Q: The target is the sulfurtransferase complex subunit TusB from Nitrospirota: MKRILHILKRKDDAGAVEVIRAQAESNEVTVLLIQEAVDLELQGMKAKVVALAEDAKNQKAFHPQIGYKEMLDYILDSETVVTW

The starting binder is this nanobody, numbered sequentially along its chain: QVQLQESGGGLVQAGGSLRLSCAASGNIGSILITGWYRQAPGKERELVASIMSDGITNYADSVKGRFTISRDNAKNTVYLQMNSLKPEDTAVYYCAANIEDPDAGIPNGQVYTFYWGQGTQVTVSS

Predicted starting complex, target first:
């Protein structure tokens, strides 16, 4: 079981969501939503989902929001990072 | 094969300065983040400073104002300038980085793997 961080930037990347969902079945997956993806709900996913607060601004959030320091912690604590 | 090589460690008196270097070599893609860690005897490894590909830096509270991380893109090298050194800064310092694997099998995604250097000893005497 690997610790994997996925960073999503776009809200319409269905291919990325499919890969993330598959990996979450056998790995410890965290999804970090940034830029336009902060509005993504990602229902039914066996992954921890967080959003970058700076990009979410005053919008309604589906997920816990984190700062840059916490984002660095996730990046540095992961064996693998995937960006989309 | 990707390698990270630290250099610049050594023995220095308190109040002195050292500059550590971390050179990345091999078949490397882009680098997402480079970090300097340290581990003193009997203590857990801790992040000291990091620099992201966009230039954003982060520092542990214990070194703010004394240590500076910087990058030379022409040399694929990240530096840690350590000033006003104290005996409690004595540790093995490790460079680590998330480096793109150009042979990753994930379409439309960039995959970064975490690599560690061997470590370099810094000893600060009074």
């Amino acid at each position: 079981m690997k610790r994997i961080l996925h960073i999503l930037k776009r809200k319409d990347d269905a291919g990325a969501v499919e890969v993330i969902r598959a990996q979450a079945e056998s790995n410890e997956v965290t999804v970090l939503l940034i830029q336009e993806a902060v509005d993504l709900e990602l229902q039914g996913m066996k992954a921890k989902v967080v959003a970058l607060a700076e990009d979410a601004k005053n919008q309604k959030a589906f997920h816990p929001q984190i700062g840059y320091k916490e984002m660095l912690d996730y990046i540095l604590d992961s064996e693998t990072v995937v960006t989309w | 094969q990707v390698q990270l090589q630290e250099s610049g460690g050594g023995l220095v008196q308190a109040g002195g300065s050292l500059r550590l270097s971390c050179a990345a070599s091999g078949n490397i893609g882009s680098i997402l983040i480079t970090g300097w860690y340290r581990q003193a005897p009997g203590k857990e490894r801790e992040l000291v400073a990091s620099i992201m590909s966009d230039g954003i830096t982060n520092y542990a509270d214990s070194v703010k104002g004394r240590f500076t991380i910087s990058r030379d893109n022409a040399k694929n090298t990240v530096y840690l300038q350590m000033n006003s050194l104290k005996p409690e800064d004595t540790a093995v310092y490790y460079c680590a980085a998330n480096i793109e694997d150009p042979d990753a099998g994930i379409p439309n995604g960039q995959v970064y793997t975490f690599y560690w250097g061997q470590g370099t000893q810094v000893t600060v005497s009074s």

A: Every structure and binding change described here is a computational prediction, not a measurement.

Q: Do methionines in place of the binder's Ile33 and Asn98 hurt or help binding?

A: They are predicted to hurt, so the starting design remains the template. In CDR1, Met33 rests against the target's Leu76 just as isoleucine does. In CDR3, Met98 packs against the target's Val81, which asparagine only grazes. These contacts don't explain the loss, and neither mutation can be blamed separately.

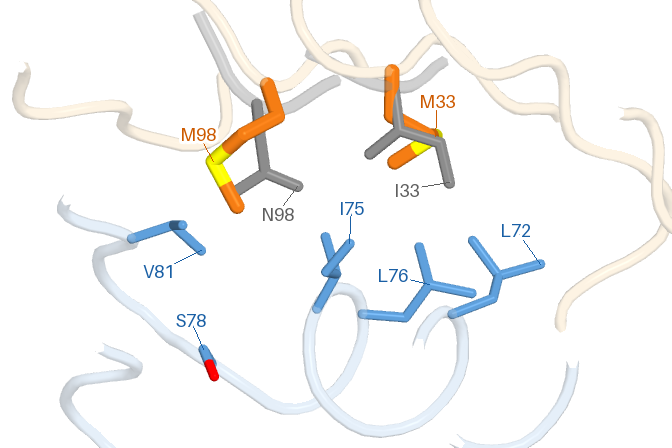
Methionines in place of Ile33 and Asn98 near the target's Ile75, Leu76 and Val81, with old side chains gray, new ones orange and target residues blue. Throughout, dashed lines are the polar contacts of just the one model drawn; the text goes by what most predictions agree on, which may be fewer bonds.

Q: Would a variant with glycine in place of Asn108 be preferred over the template?

A: Yes, it is predicted to bind better and becomes the template. Either residue at this CDR3 position only brushes the target's Thr83 and Trp84, so contacts offer no explanation. Glycine may let the loop turn more comfortably.

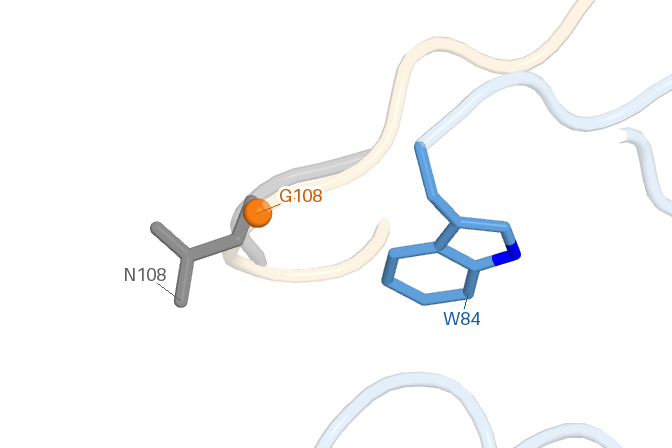
Glycine in place of Asn108, near the target's Trp84.

Q: Is there any binding penalty for phenylalanine in place of Met52?

A: Yes, a large predicted one, and the template stays. This CDR2 methionine has no consistent target contact, whereas the ring reaches the target's Ile75. The binder's Gln110 also gains a hydrogen bond to the target's Thr83. Those gains leave the penalty unexplained.

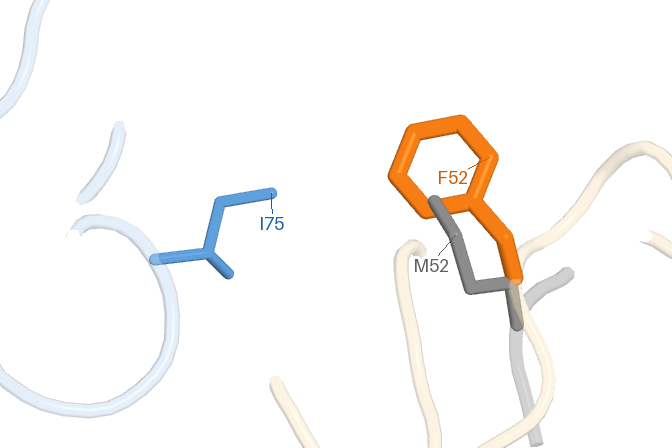
Phenylalanine in place of Met52, beside the target's Ile75.

Q: What would you expect from glutamate in place of Gly108 together with tyrosine in place of Phe114?

A: Expect much weaker binding, so neither is kept. In the template's CDR3, Gly108 skims the target's Thr83 and Trp84, while Phe114 lies against the target's Leu76 and Glu79 and shares a backbone hydrogen bond with the latter. The variant cannot be placed reliably on the target, so its contacts are unknown, and either mutation could be responsible.

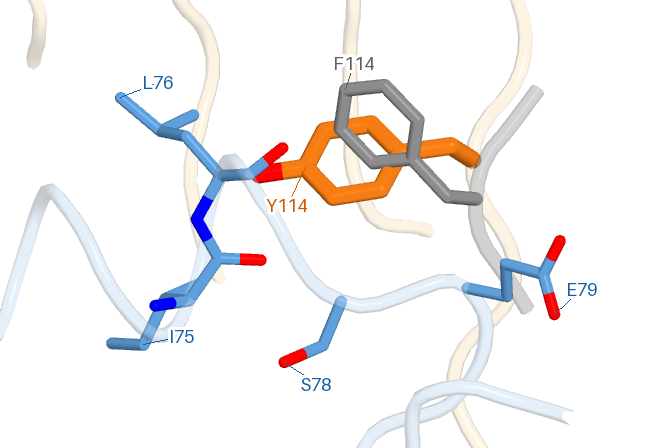
Tyrosine in place of Phe114, with the target's Ile75, Leu76, Ser78 and Glu79.

Q: Does leucine in place of Gly109 make this a better binder?

A: No, a far worse one in the prediction, and it is dropped. This CDR3 glycine lightly touches the target's Thr83 and Trp84; leucine meets Thr80 and Val81 instead, and the binder shifts. Its Leu32 and Tyr112 lose their packing against the target's Val81, and its Ile106 leaves the target's Trp84. The original arrangement probably cannot accommodate leucine here.

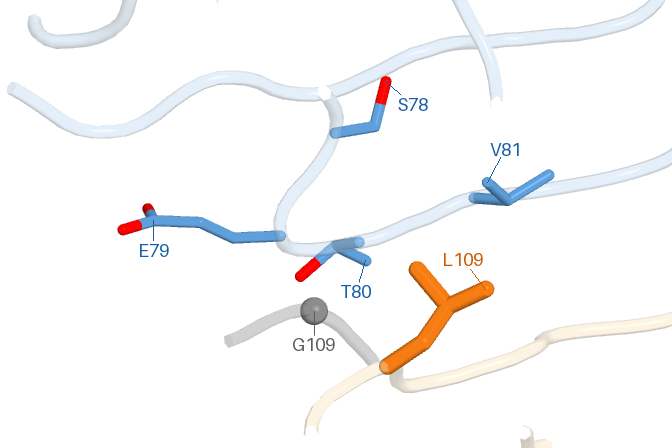
Leucine in place of Gly109 near the target's Thr80 and Val81, with the old binder laid onto the new pose.

Q: Suppose valine goes in place of Tyr112. What happens to binding?

A: Predicted binding falls sharply, so tyrosine stays. This CDR3 residue pairs its backbone with the target's Val81 and covers both Val81 and Thr83 on that strand. With valine, no dependable bound arrangement emerges. A short, branched side chain may be unable to replace the ring's broad surface.

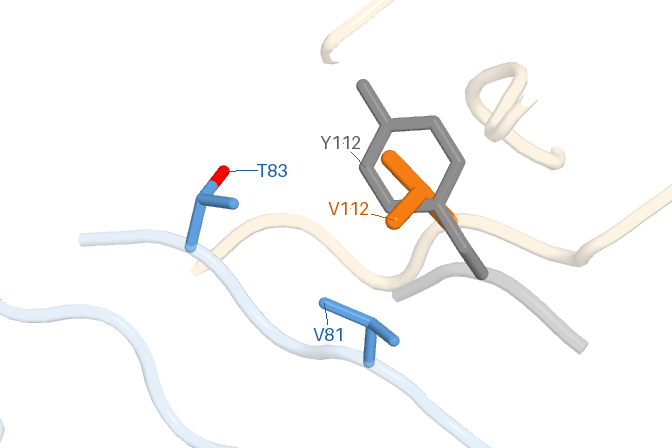
Valine in place of Tyr112, with the target's Val81 and Thr83.

Q: Take glutamate in place of Gly108 plus lysine in place of Tyr112. Does that help or hurt?

A: It badly hurts predicted binding, and the template is unchanged. Charged residues replace both the glycine near the target's Trp84 and the ring over its Val81 and Thr83. The modelled complex is too uncertain to show new contacts, and the effects of the two mutations cannot be separated.

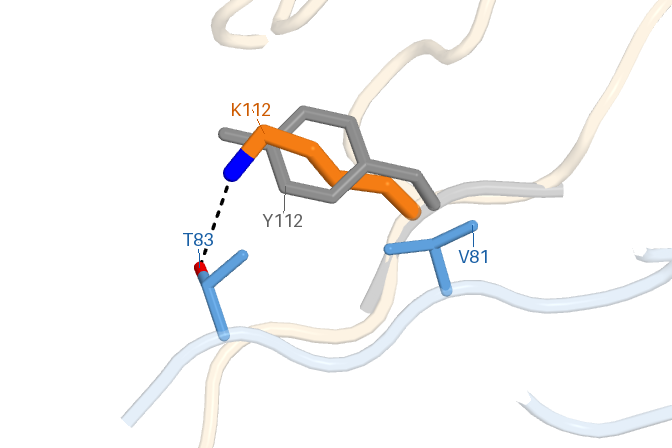
Lysine in place of Tyr112, with the target's Val81 and Thr83.

Q: Would tryptophan in place of Asn58 be preferred for engaging the target?

A: Yes, this variant is predicted to bind far better and takes over as the template. The CDR2 asparagine packs only against the target's Leu72, while tryptophan spans Tyr68, Lys69 and Leu72. Its large ring plausibly buries more nonpolar surface across neighbouring turns of that helix.

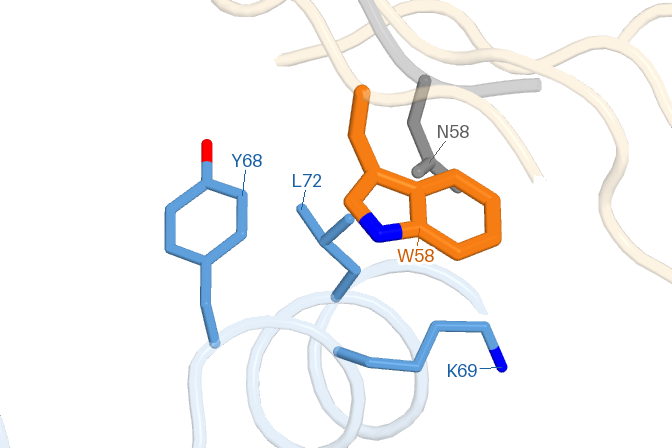
Tryptophan in place of Asn58, beside the target's Tyr68, Lys69 and Leu72.

Q: Any penalty for leucine in place of Tyr112?

A: Yes, a heavy computed penalty, so it is not adopted. Leucine retains the backbone bond and packing with the target's Val81 but no longer covers Thr83. Elsewhere, despite some gains, the binder's Trp58 loses the target's Tyr68, and its Asn98 loses a hydrogen bond to the target's Ile75 backbone. Being hydrophobic is apparently not enough at position 112.

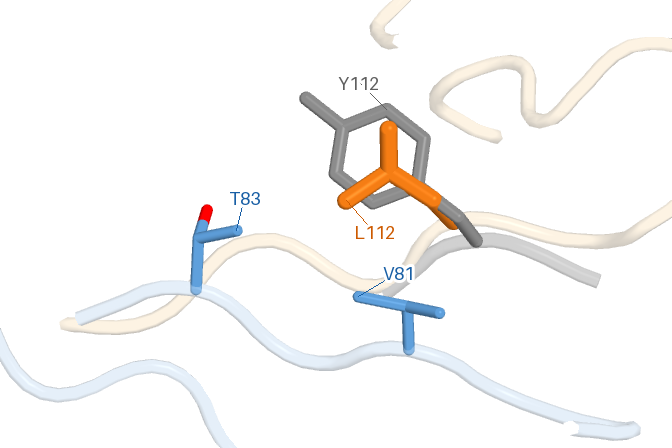
Leucine in place of Tyr112, with the target's Val81 and Thr83.

Q: What would you expect with arginine in place of Tyr112?

A: Expect much weaker binding, leaving tyrosine in the template. Arginine keeps the backbone bond to the target's Val81 and hydrogen-bonds to Thr83, but packs against neither. Some packing appears elsewhere, yet the binder's Phe114 loses its hold on the target's Glu79. Taken with valine and leucine, this suggests that the strand favors a flat ring lying across it.

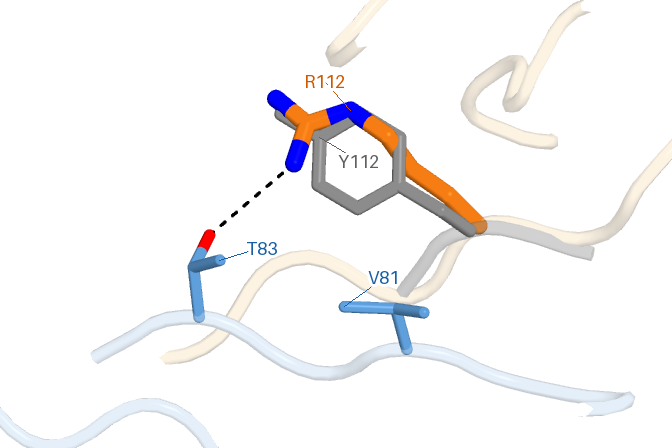
Arginine in place of Tyr112, with the target's Val81 and Thr83.

Q: Is the binder better with isoleucine in place of Leu32?

A: No, it is predicted to be worse, and leucine stays. This CDR1 leucine sits against the target's Val81, whereas isoleucine merely grazes Thr83. The two are the same size, so branching closer to the backbone probably spoils the fit.

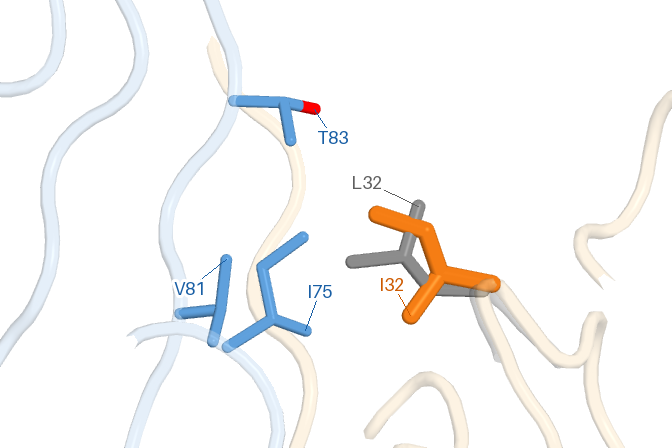
Isoleucine in place of Leu32, near the target's Ile75, Val81 and Thr83.

Q: What happens to binding with isoleucine in place of Ala104 and arginine in place of Phe114?

A: Predicted binding increases, and both CDR3 mutations enter the template. Neither residue at 104 makes lasting contact with the target. Arg114 gives up phenylalanine's packing against the target's Leu76, but hydrogen-bonds to the backbone of Leu76 and Asp77, lies against Ser78, and preserves the packing and backbone bond with Glu79. Arginine suits the exposed carbonyls at a helix end, which may explain the gain, though no variant isolates it.

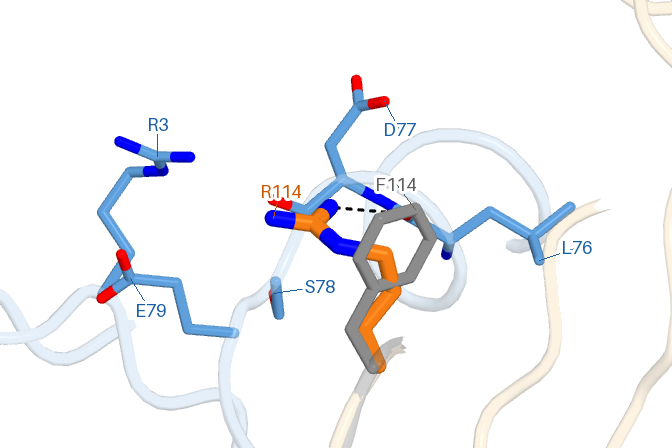
Arginine in place of Phe114, with the target's Leu76, Asp77, Ser78 and Glu79.

Q: Do phenylalanine in place of Met52 and threonine in place of Gln110 hurt or help?

A: Neither, by prediction, so the template stands. Met52 only skirts the target's Tyr68 and Leu72, while phenylalanine settles against Met71, Leu72 and Ile75. In CDR3, Thr110 keeps glutamine's backbone bond to the target's Thr83. The binder's Leu32 and Asn98 lose packing against the target's Val81 and Ile75 respectively, perhaps offsetting the ring's gains.

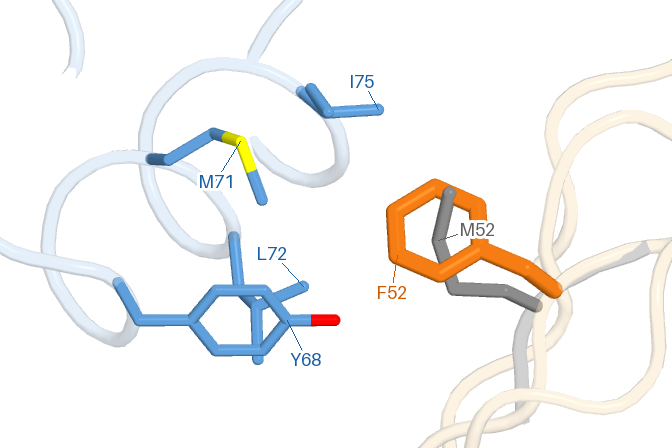
Phenylalanine in place of Met52, with the target's Tyr68, Met71, Leu72 and Ile75.

Q: Would phenylalanine in place of Met52 alone be preferred over this template?

A: No, neither is predicted to bind better, and methionine stays. The ring again turns a glancing contact into packing against the target's Met71, Leu72 and Ile75, with the same losses elsewhere. This mutation carries a large predicted cost on an earlier template, so its effect seems to depend on the surrounding interface.

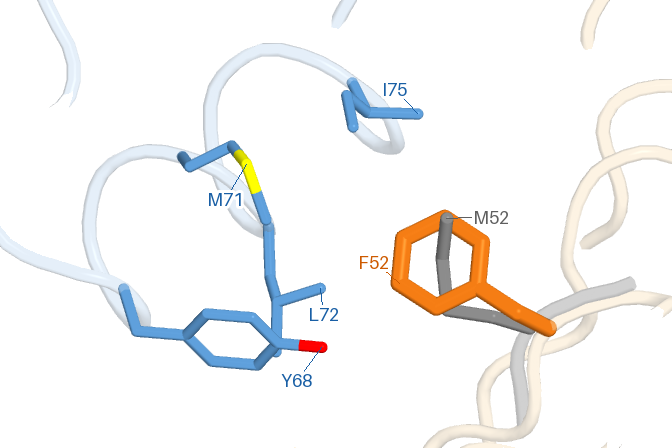
Phenylalanine in place of Met52, near the target's Met71, Leu72 and Ile75.

Q: Does leucine in place of Asn98 carry a penalty?

A: None is predicted, and no bonus either, so asparagine stays. It touches the target's Ile75 and hydrogen-bonds to its backbone. Leucine exchanges that bond for wider nonpolar contact with the target's Ile75, Leu76 and Val81, apparently an even trade.

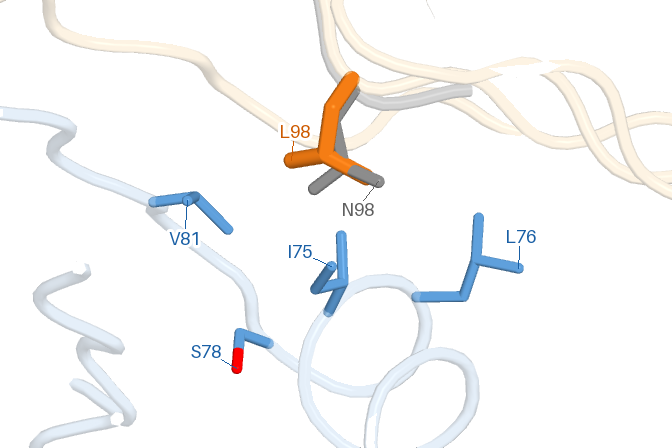
Leucine in place of Asn98, with the target's Ile75, Leu76 and Val81.

Q: What would you expect from threonine in place of Gln110 by itself?

A: Expect roughly unchanged binding, and the same template. The bond to the target's Thr83 runs between backbones, which probably explains why either side chain serves. The binder's Asn98 loses its packing against the target's Ile75 without evident cost.

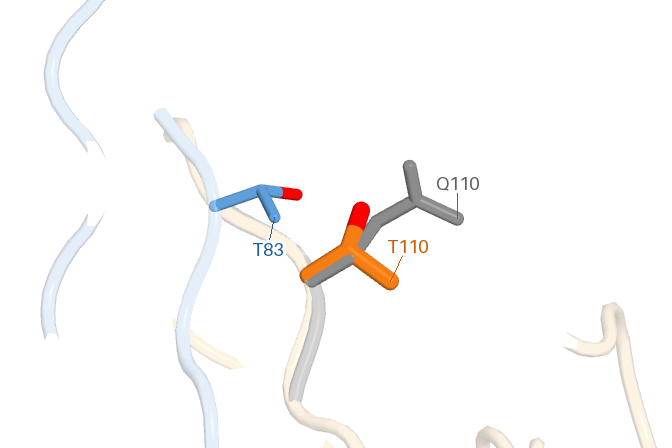
Threonine in place of Gln110, beside the target's Thr83.

Q: Does combining phenylalanine in place of Met52 with leucine in place of Asn98 make a better binder?

A: No, it is modelled as about the same, and neither is kept. Phe52 gains packing against the target's Leu72 and Ile75, and Leu98 meets the target's Ile75 and Val81. However, asparagine's hydrogen bond disappears, and the binder's Leu32 comes away from Val81. The gains and losses may cancel.

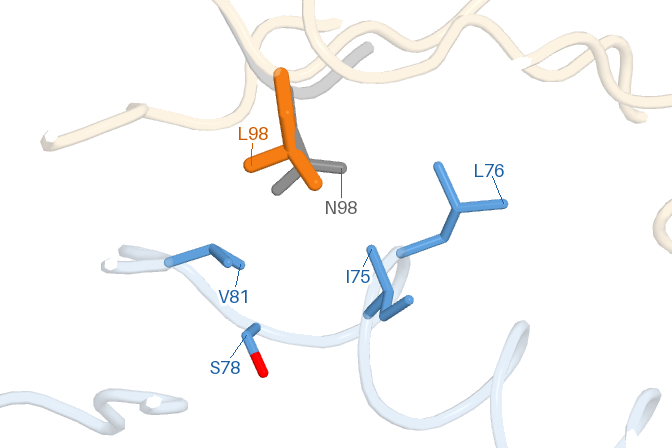
Leucine in place of Asn98, near the target's Ile75, Leu76, Ser78 and Val81.

Q: If glutamate goes in place of Trp58, what happens?

A: Computed binding drops steeply, so tryptophan stays. Glutamate still reaches the target's Leu72 but leaves Tyr68 and Lys69. The binder's framework Leu47 also loses Leu72, although its Met52 gains that contact. Even with a lysine nearby, this helix face seems to favor broad packing over a negative charge.

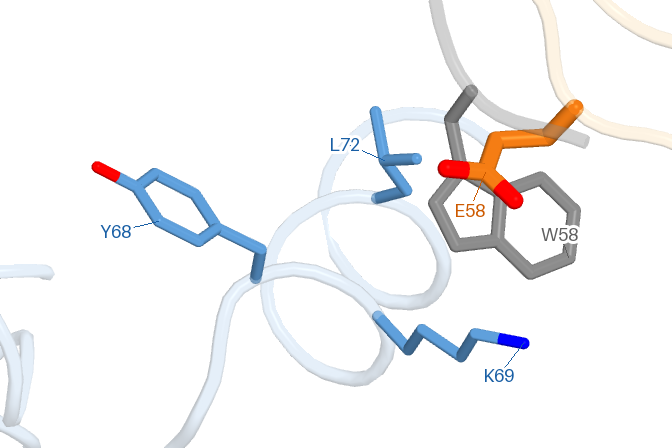
Glutamate in place of Trp58, with the target's Tyr68, Lys69 and Leu72.

Q: Does arginine in place of Asn98 help or hurt?

A: It is predicted to hurt greatly and is not kept. Arginine maintains the hydrogen bond to the target's Ile75 backbone, adds others to the backbone of Ser78 and Glu79, and packs against Val81. But the binder's Arg114 loses its packing with the target's Ser78 and its backbone bond to Glu79, while the binder's Leu32 loses Val81. The long side chain probably competes with its neighbours for the same site.

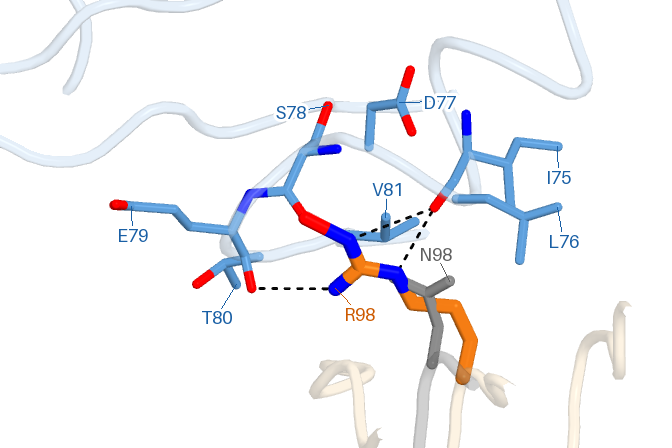
Arginine in place of Asn98, with the target's Ile75, Ser78, Glu79 and Val81.

Q: Which design comes out best overall?

A: The one with glycine in place of Asn108, tryptophan in place of Asn58, isoleucine in place of Ala104 and arginine in place of Phe114. It is predicted to bind far better than the starting nanobody, with a confidently modelled interface.

Its sequence is: QVQLQESGGGLVQAGGSLRLSCAASGNIGSILITGWYRQAPGKERELVASIMSDGITWYADSVKGRFTISRDNAKNTVYLQMNSLKPEDTAVYYCAANIEDPDIGIPGGQVYTRYWGQGTQVTVSS

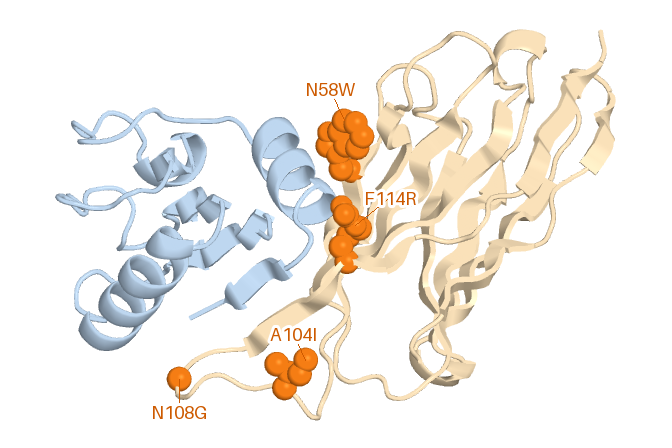
The whole final complex, with the target pale blue, the binder pale orange and side chains that differ from the start as orange spheres.

Q: What does this target want from a binder?

A: Along the target's helix, the predictions favor broad nonpolar cover: tryptophan at binder position 58 over Tyr68, Lys69 and Leu72, with the binder's Ile33, Tyr37 and Leu47 around the target's Leu76. Where that helix ends, they favor arginine at 114 bonding to the target's backbone, though its benefit appears only alongside Ile104.

Along the target's strand, they favor backbone pairing from binder positions 110 and 112, with tyrosine at 112 covering the target's Val81 and Thr83. The binder's Leu32 and Ile106 add packing against the target's Val81 and Trp84 respectively, and glycines suit binder positions 108 and 109.

Leucine at 98, threonine at 110 and, depending on the template, phenylalanine at 52 are tolerated without gain. The predictions disfavor valine, leucine or arginine at 112, isoleucine at 32, glutamate at 58, leucine at 109 and arginine at 98. Added contacts appear to help only when they leave the neighbouring ones intact.